Client: My target is a DUF3768 domain-containing protein from a Hyphomicrobiales bacterium: MEQLNYKIAQLNDECRQSGGRIGRLMLTEGFKVTFPIVDIAEINELVATYNDFNEENDPHSEHDMGFFDYQNYKIIWRIDYYDIDLNYRSEDPSNSQITTRVLTIMLASNY

The starting binder is a nanobody: EVQLVESGGGVVQPGGSLRLSCVASRITSRLLMMAWYRQTPGNQRDWLATITYDGKTKYADSVKGRFTVSRDNAKNTVYLQMNSLRPEDTALYYCRDLVYDYWGQGTLVTVSS

Folding the sequences together gives this model.
Amino acid sequence: MEQLNYKIAQLNDECRQSGGRIGRLMLTEGFKVTFPIVDIAEINELVATYNDFNEENDPHSEHDMGFFDYQNYKIIWRIDYYDIDLNYRSEDPSNSQITTRVLTIMLASNY
Amino acid sequence: EVQLVESGGGVVQPGGSLRLSCVASRITSRLLMMAWYRQTPGNQRDWLATITYDGKTKYADSVKGRFTVSRDNAKNTVYLQMNSLRPEDTALYYCRDLVYDYWGQGTLVTVSS
């Protein structure tokens, strides 16, 4: 049996499900100017409850990116791993004591 | 609107190699997550490989070790290098943009002696 219990996926799920409170939430300018505040809140909730991971769209089973439709738009969310100071990439994404997870929500068209 | 065009298909002997290309028409968009599939008559499309925007790859067991997916972001192109081809690899090969769910028209690969 392939081992699917990755610490990275667990930490990414915690960050995403918290809406980026465990970590940092970034909403891109294109996303913010496209939607009223009520839609932004609903999209944030859809990101927090996202679970559409499979072999085809999550090849390393890290749970670090996803996408879904909202109205006529394609929404992308992703988690990036930085050091505590947000200056460089994290040296060990599985170590939450040296890693800041940044959850970014954007429009696919702005990527 | 993204249009995907596959090319590079053809007829090859068993044990041979082919390199397929998938070019996206929207040059201003990056290829975020792309996959290759193949289809034989009367069957559903089979997933073969995925490549992410940052280069992570995964392969179906049936092609692992023989096929390699790669990308060239400057050319907005994804490739499928197929080595050690077998008659059962004969199929219509498609690329797919997993984010927008766009498909190409397909390119035919025939492996026969």
């Amino acid at each position: 049996m392939e081992q699917l219990n990755y610490k990275i996926a667990q930490l990414n799920d915690e960050c995403r499900q918290s809406g980026g409170r465990i970590g940092r939430l970034m909403l891109t300018e294109g996303f913010k100017v496209t939607f009223p505040i009520v839609d932004i809140a609903e999209i944030n909730e859809l990101v927090a409850t996202y679970n559409d991971f499979n072999e085809e769209n999550d090849p390393h089973s890290e749970h670090d990116m996803g996408f879904f439709d909202y109205q006529n738009y394609k929404i992308i969310w992703r988690i990036d791993y930085y050091d505590i100071d947000l200056n460089y990439r994290s040296e060990d994404p599985s170590n939450s004591q040296i890693t800041t997870r940044v959850l970014t929500i954007m429009l696919a068209s702005n990527y | 609107e993204v249009q995907l065009v596959e090319s590079g298909g053809g007829v090859v002997q068993p044990g041979g190699s082919l390199r397929l290309s998938c070019v996206a028409s929207r040059i201003t968009s990056r290829l975020l997550m792309m996959a290759w599939y193949r289809q034989t008559p009367g069957n559903q499309r089979d997933w073969l490989a995925t490549i992410t925007y940052d280069g992570k790859t995964k392969y179906a067991d049936s092609v692992k070790g023989r096929f390699t997916v790669s990308r060239d972001n400057a050319k907005n192109t994804v490739y499928l290098q197929m080595n050690s081809l077998r008659p059962e690899d004969t199929a219509l090969y498609y690329c797919r943009d997993l984010v927008y769910d766009y498909w190409g028209q397909g390119t035919l690969v025939t492996v026969s002696s």

How does it sit?

Consultant: All structures and outcomes here come from computation, and no affinity is measured. Numbering is sequential along each chain, rather than by an antibody scheme.

The binder's CDR2 follows a target loop: T52 meets target P59, and K56 forms salt bridges with target E62 and D64. Binder Y37, W47, T50 and R96 surround target E56. From CDR1 and CDR3, L32, M33 and V99 cover a largely hydrophobic patch of target M65, F67, I76 and Y111, while Y100 reaches target A108 and S109. We compare each variant with the best design so far, the reference.

Client: Take the binder mutations R30P and T57I. R30 rests on target Y111, and T57 makes a backbone hydrogen bond to target H60.

Consultant: The pair is computed to be favorable and becomes the reference. Both contacts persist. Binder D54 gains a salt bridge with target R78, while binder Y53 leaves target M65 and R78. Proline may stiffen CDR1, but the two mutations' contributions cannot be separated.

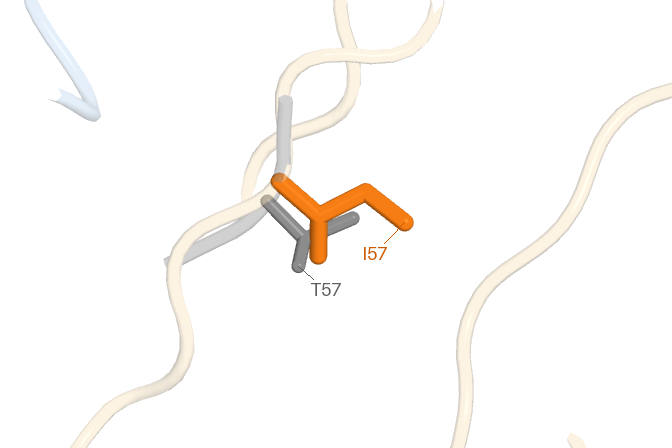
T57I, with no target residue near enough to draw; close-ups show old side chains in gray, new ones in orange and target residues in blue. Throughout, dashed lines are the polar contacts of just the one model drawn; the text counts only contacts that most of the models share.

Client: What about D54E, at that salt bridge with target R78?

Consultant: It is computed to be favorable, so E54 carries forward. The bridge stays, and a hydrogen bond to target Y111 appears. Glutamate's extra methylene probably lets the same negative charge reach both partners.

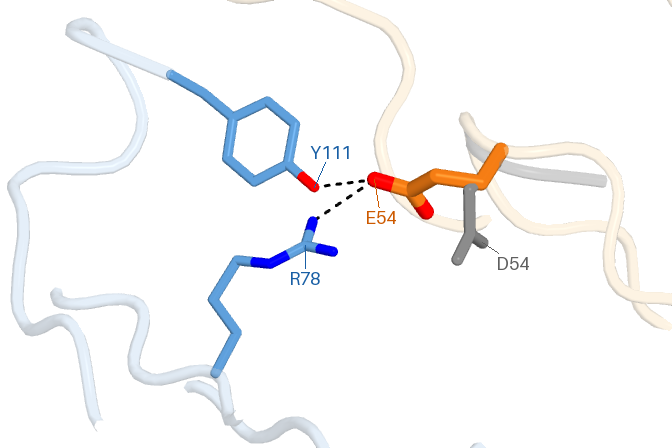
D54E beside target R78 and Y111.

Client: And E54Y with Y100W? E54 holds target R78 and Y111, and Y100 now lies against target K74.

Consultant: That variant is computed to be strongly unfavorable. Y54 packs against target Y111 and hydrogen-bonds to it, but the salt bridge is gone. W100 touches target K74 and A108. The lost charge pair is a plausible cause, though two positions change at once.

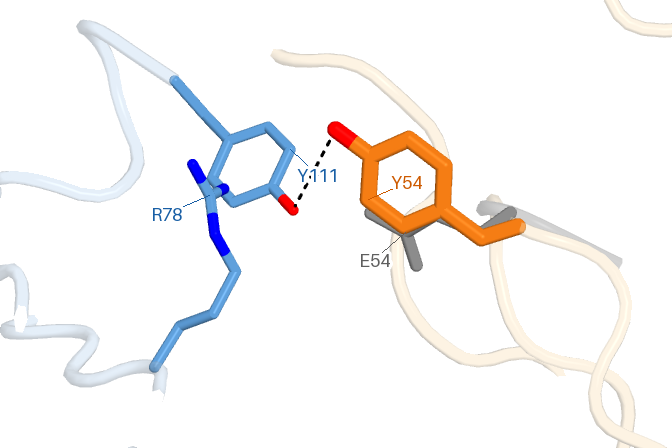
E54Y with target R78 and Y111.

Client: How do M33Y, V99F and Y100E fare? M33 touches target N57 and F67, and Y100 target K74. V99 packs against target F67 and K74, with a backbone hydrogen bond to the latter.

Consultant: Together they are computed to be highly unfavorable, and no reliable binding mode emerges. Two new aromatic rings might crowd target F67, but there are no contacts to confirm that.

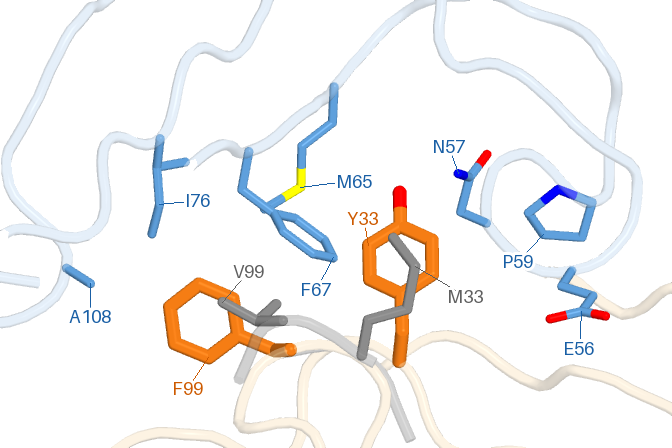
M33Y and V99F near target N57, M65, F67 and I76.

Client: Consider T50R and V99M. T50 hydrogen-bonds to the backbone of target E56, and V99 sits on target F67 and K74.

Consultant: The combination is computed to be very unfavorable, leaving the binder's placement uncertain. Arginine is much longer than threonine and may not fit beside the target loop, although this variant alone cannot assign blame.

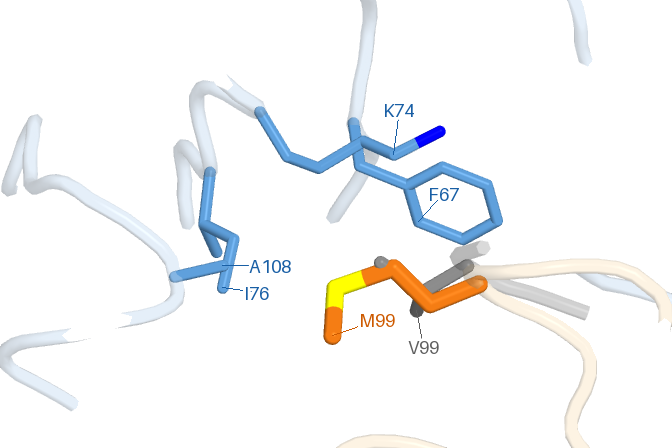
V99M among target F67, K74, I76 and A108.

Client: What of R96E and L98F? R96 forms a salt bridge with target E56, while L98 only grazes target E56, N57 and F67.

Consultant: These are computed to be strongly unfavorable, with no dependable pose. Reversing the charge would put an acid beside target E56, so repulsion is a reasonable guess. The phenylalanine's bulk could also contribute.

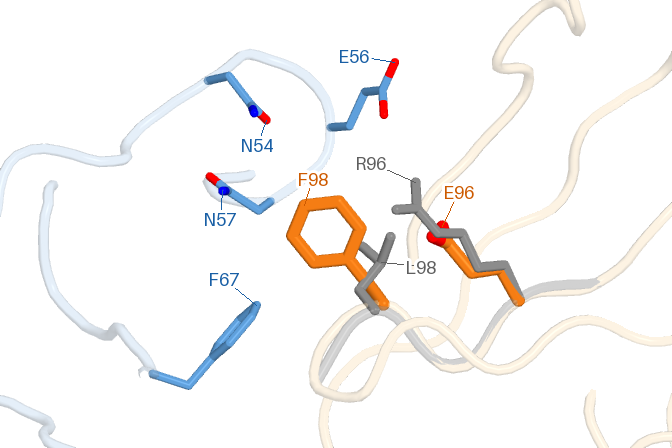
R96E and L98F laid onto the reference pose, near target E56, N57 and F67.

Client: Suppose we make L32S, M33L and K56Y. L32 contacts target I76, A108 and Y111, and M33 target N57 and F67. K56 lies along target P59 and H60 and pairs with target E62 and D64.

Consultant: The trio is computed to be heavily unfavorable, and the prediction settles on no clear complex. Serine offers little hydrophobic surface and tyrosine has no positive charge, so two anchors may weaken together.

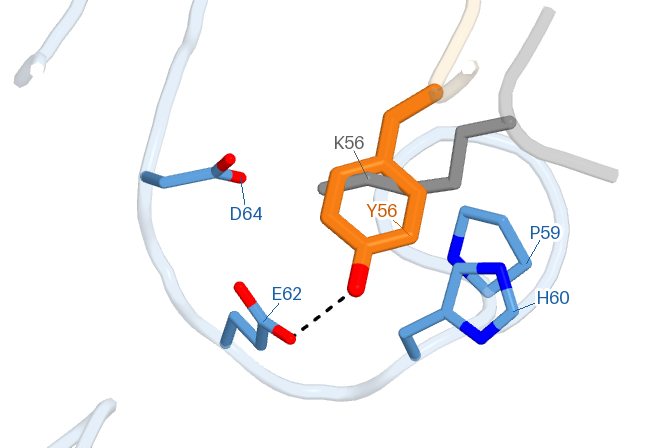
K56Y beside target P59, H60, E62 and D64.

Client: And L98I with Y100M? L98 skims target E56, N57 and F67, and Y100 leans on target K74.

Consultant: This one is computed to be neutral, so the reference stays. I98 packs more closely against target E56 and F67, M100 keeps the contact with target K74, and binder M33 reaches target M65. Extra packing need not improve a design.

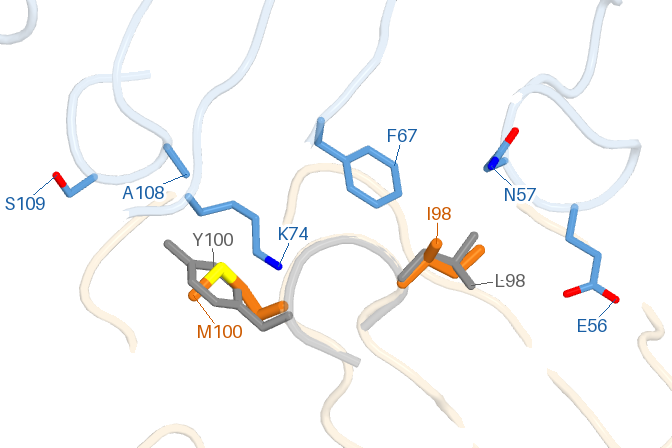
L98I and Y100M with target E56, F67 and K74.

Client: What happens with P30R and Y100H? P30 sits against target Y111, and Y100 against target K74.

Consultant: They are computed to be unfavorable. R30 still meets target Y111, but H100 only brushes target K74 and A108. The smaller, more polar ring may cover the lysine's carbon chain less well, or CDR1 may miss proline's rigidity.

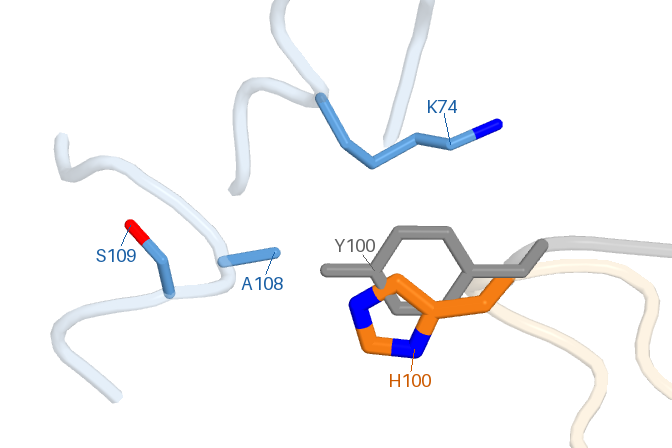
Y100H near target K74, A108 and S109.

Client: How about I57M? I57 hydrogen-bonds to target H60 through its backbone.

Consultant: The mutation is computed to be neutral and is not kept. Methionine makes the same bond, as threonine does in the starting design, which suggests this contact depends little on the side chain.

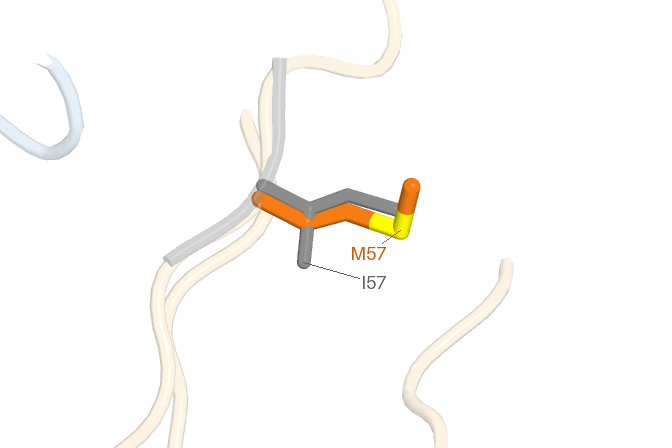
I57M, with no target residue close enough to show.

Client: Take G55L, K58R and Y100W together. G55 has no steady contact, K58 packs against target P59, and Y100 against target K74.

Consultant: The set is computed to be favorable, and all three enter the reference. R58 packs against target E55 and P59 and hydrogen-bonds to the P59 backbone, a job suited to arginine's several donors. W100 stays on target K74, and L55 makes no lasting contact. The gain comes despite binder Y53 leaving target Y111 and binder R96 losing its salt bridge to target E56. R58 is a plausible contributor, but no mutation is isolated.

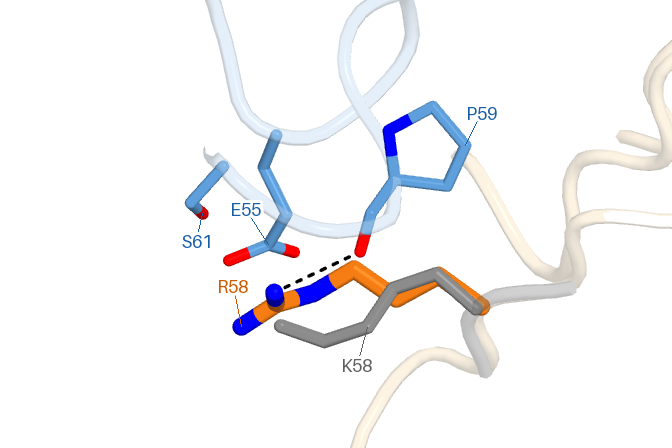
K58R with target E55, P59 and S61.

Client: What about L32M, M33R and W100Y? L32 covers target I76 and Y111, M33 target N57 and F67, and W100 target K74.

Consultant: That variant is computed to be markedly unfavorable and finds no trustworthy pose. Earlier references carry Y100, so I suspect the CDR1 mutations, particularly a charge placed against target F67.

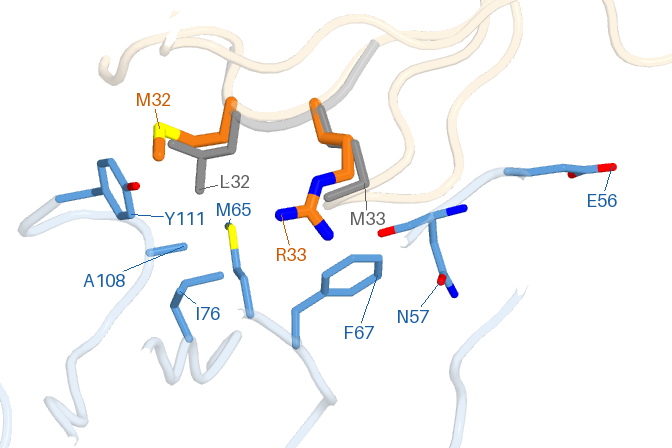
L32M and M33R laid onto the reference pose, near target M65, F67, I76 and Y111.

Client: And L32N with V99E? L32 rests on target I76 and Y111, and V99 on target F67 and K74.

Consultant: The result is computed to be strongly unfavorable, and the binder docks differently. N32 now touches target D80 and hydrogen-bonds to target Y82 and R89, while E99 lies near the like charge of target D80. Making both side chains polar probably costs the binder its hold on the hydrophobic patch.

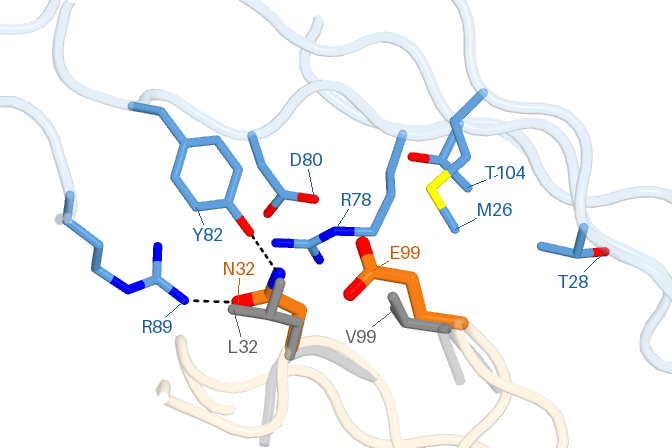
L32N and V99E, with the reference laid onto the variant's pose, near target D80, Y82 and R89.

Client: Consider K56T, I57L and V99L. K56 touches target H60 and pairs with target D64, I57 grazes target P59 and H60, and V99 meets target F67 and K74.

Consultant: Collectively they are computed to be very unfavorable. T56 packs against target P59 and H60 but cannot form the salt bridge, and binder T52 slips off target P59. L57 hardly touches the target. L99 adds target I76, and binder R96 regains its bridge to target E56, without rescuing the variant. Losing the lysine's charge seems the likeliest cause, though it is not isolated.

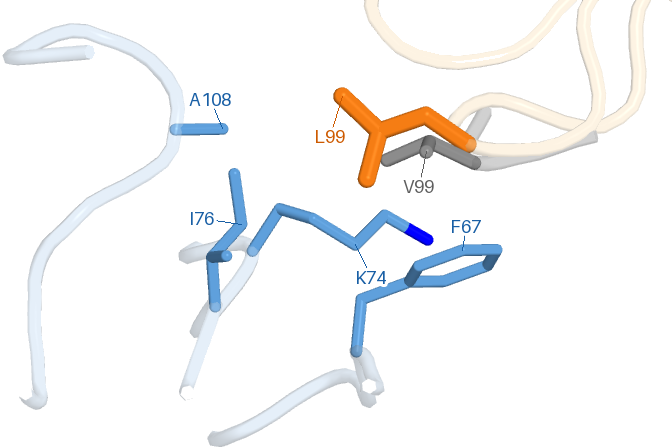
V99L beside target F67, K74, I76 and A108.

Client: What does V99M do alone, where valine packs against target F67 and K74?

Consultant: It is computed to be neutral, and valine stays. Methionine keeps those contacts and the backbone bond, and also reaches target I76 and A108. A longer, flexible side chain apparently fits without adding benefit. That points toward T50R as the trouble in their earlier pairing, albeit on a different reference.

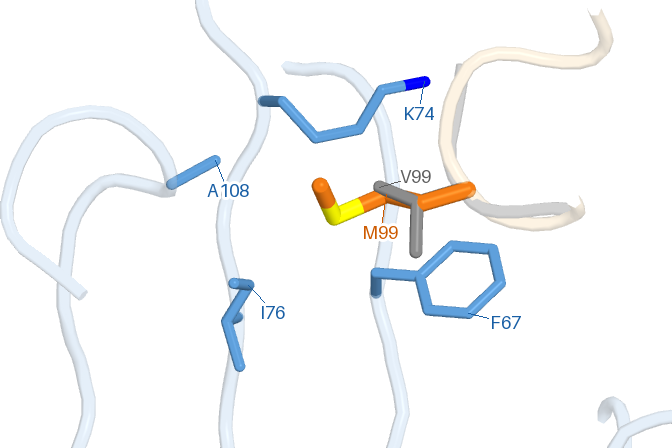
V99M with target F67, K74, I76 and A108.

Client: And E54Y alone? E54 has its salt bridge to target R78 and hydrogen bond to target Y111.

Consultant: On its own, it is computed to be unfavorable. Tyrosine hydrogen-bonds to both and packs against target R78, while binder L32 loses target I76. Neutral hydrogen bonds seem a poor substitute for the charge pair, consistent with the earlier Y54 variant.

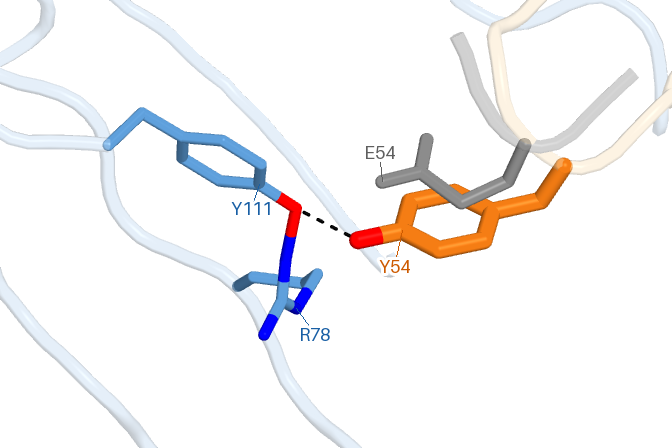
E54Y next to target R78 and Y111.

Client: What about T28I and R96Y? T28 just brushes target S109, and R96 now only grazes target E56.

Consultant: The pair is computed to be strongly unfavorable. Neither new residue holds a steady contact, and binder Y37 stops packing against target E56. Arginine may help organize that site even without a salt bridge, but such small contact changes do not fully explain the drop.

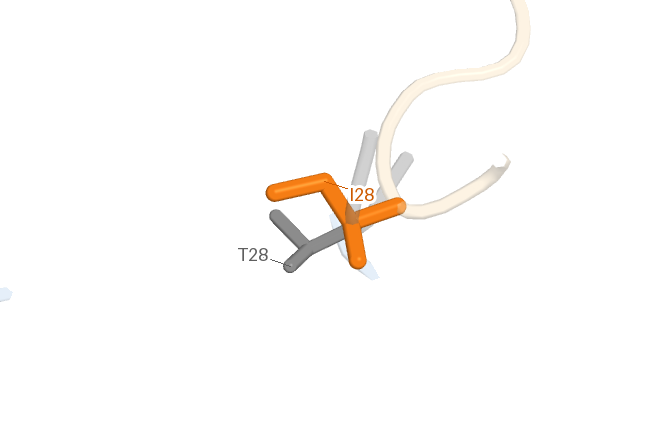
T28I, with no target residue within drawing range.

Client: Which design comes out best, then?

Consultant: The one carrying R30P, D54E, G55L, T57I, K58R and Y100W. It has a confidently predicted interface and is computed to be far more favorable than the start: EVQLVESGGGVVQPGGSLRLSCVASRITSPLLMMAWYRQTPGNQRDWLATITYELKIRYADSVKGRFTVSRDNAKNTVYLQMNSLRPEDTALYYCRDLVWDYWGQGTLVTVSS

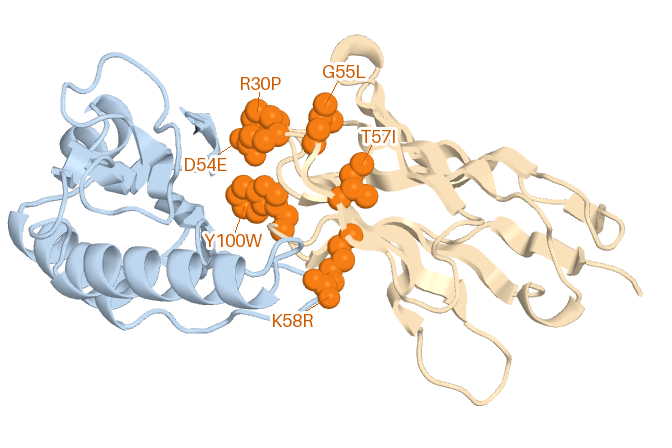
The final complex, with the target in pale blue, the binder in pale orange and side chains that differ from the start as orange spheres.

Client: What does this target want from a binder?

Consultant: The predictions favor matched charges around a hydrophobic core. The clearest evidence is for glutamate at binder position 54, reaching target R78 and Y111. Combined mutations suggest keeping K56 for target D64, R58 along target E55 and P59, and a small polar T50 with R96 near target E56, where binder Y37 and W47 also pack.

Over target F67, I76 and Y111, they favor nonpolar side chains: L32, M33, and valine or methionine at 99, with P30 alongside. Tryptophan, tyrosine or methionine at 100 can cover target K74, and position 57 accepts isoleucine or methionine.

They argue against removing the charges at 54, 56 or 96, putting polar or charged groups on the hydrophobic patch, and adding much bulk at 33 or 50. Apart from position 54, those cautions rest on mutations made in combination.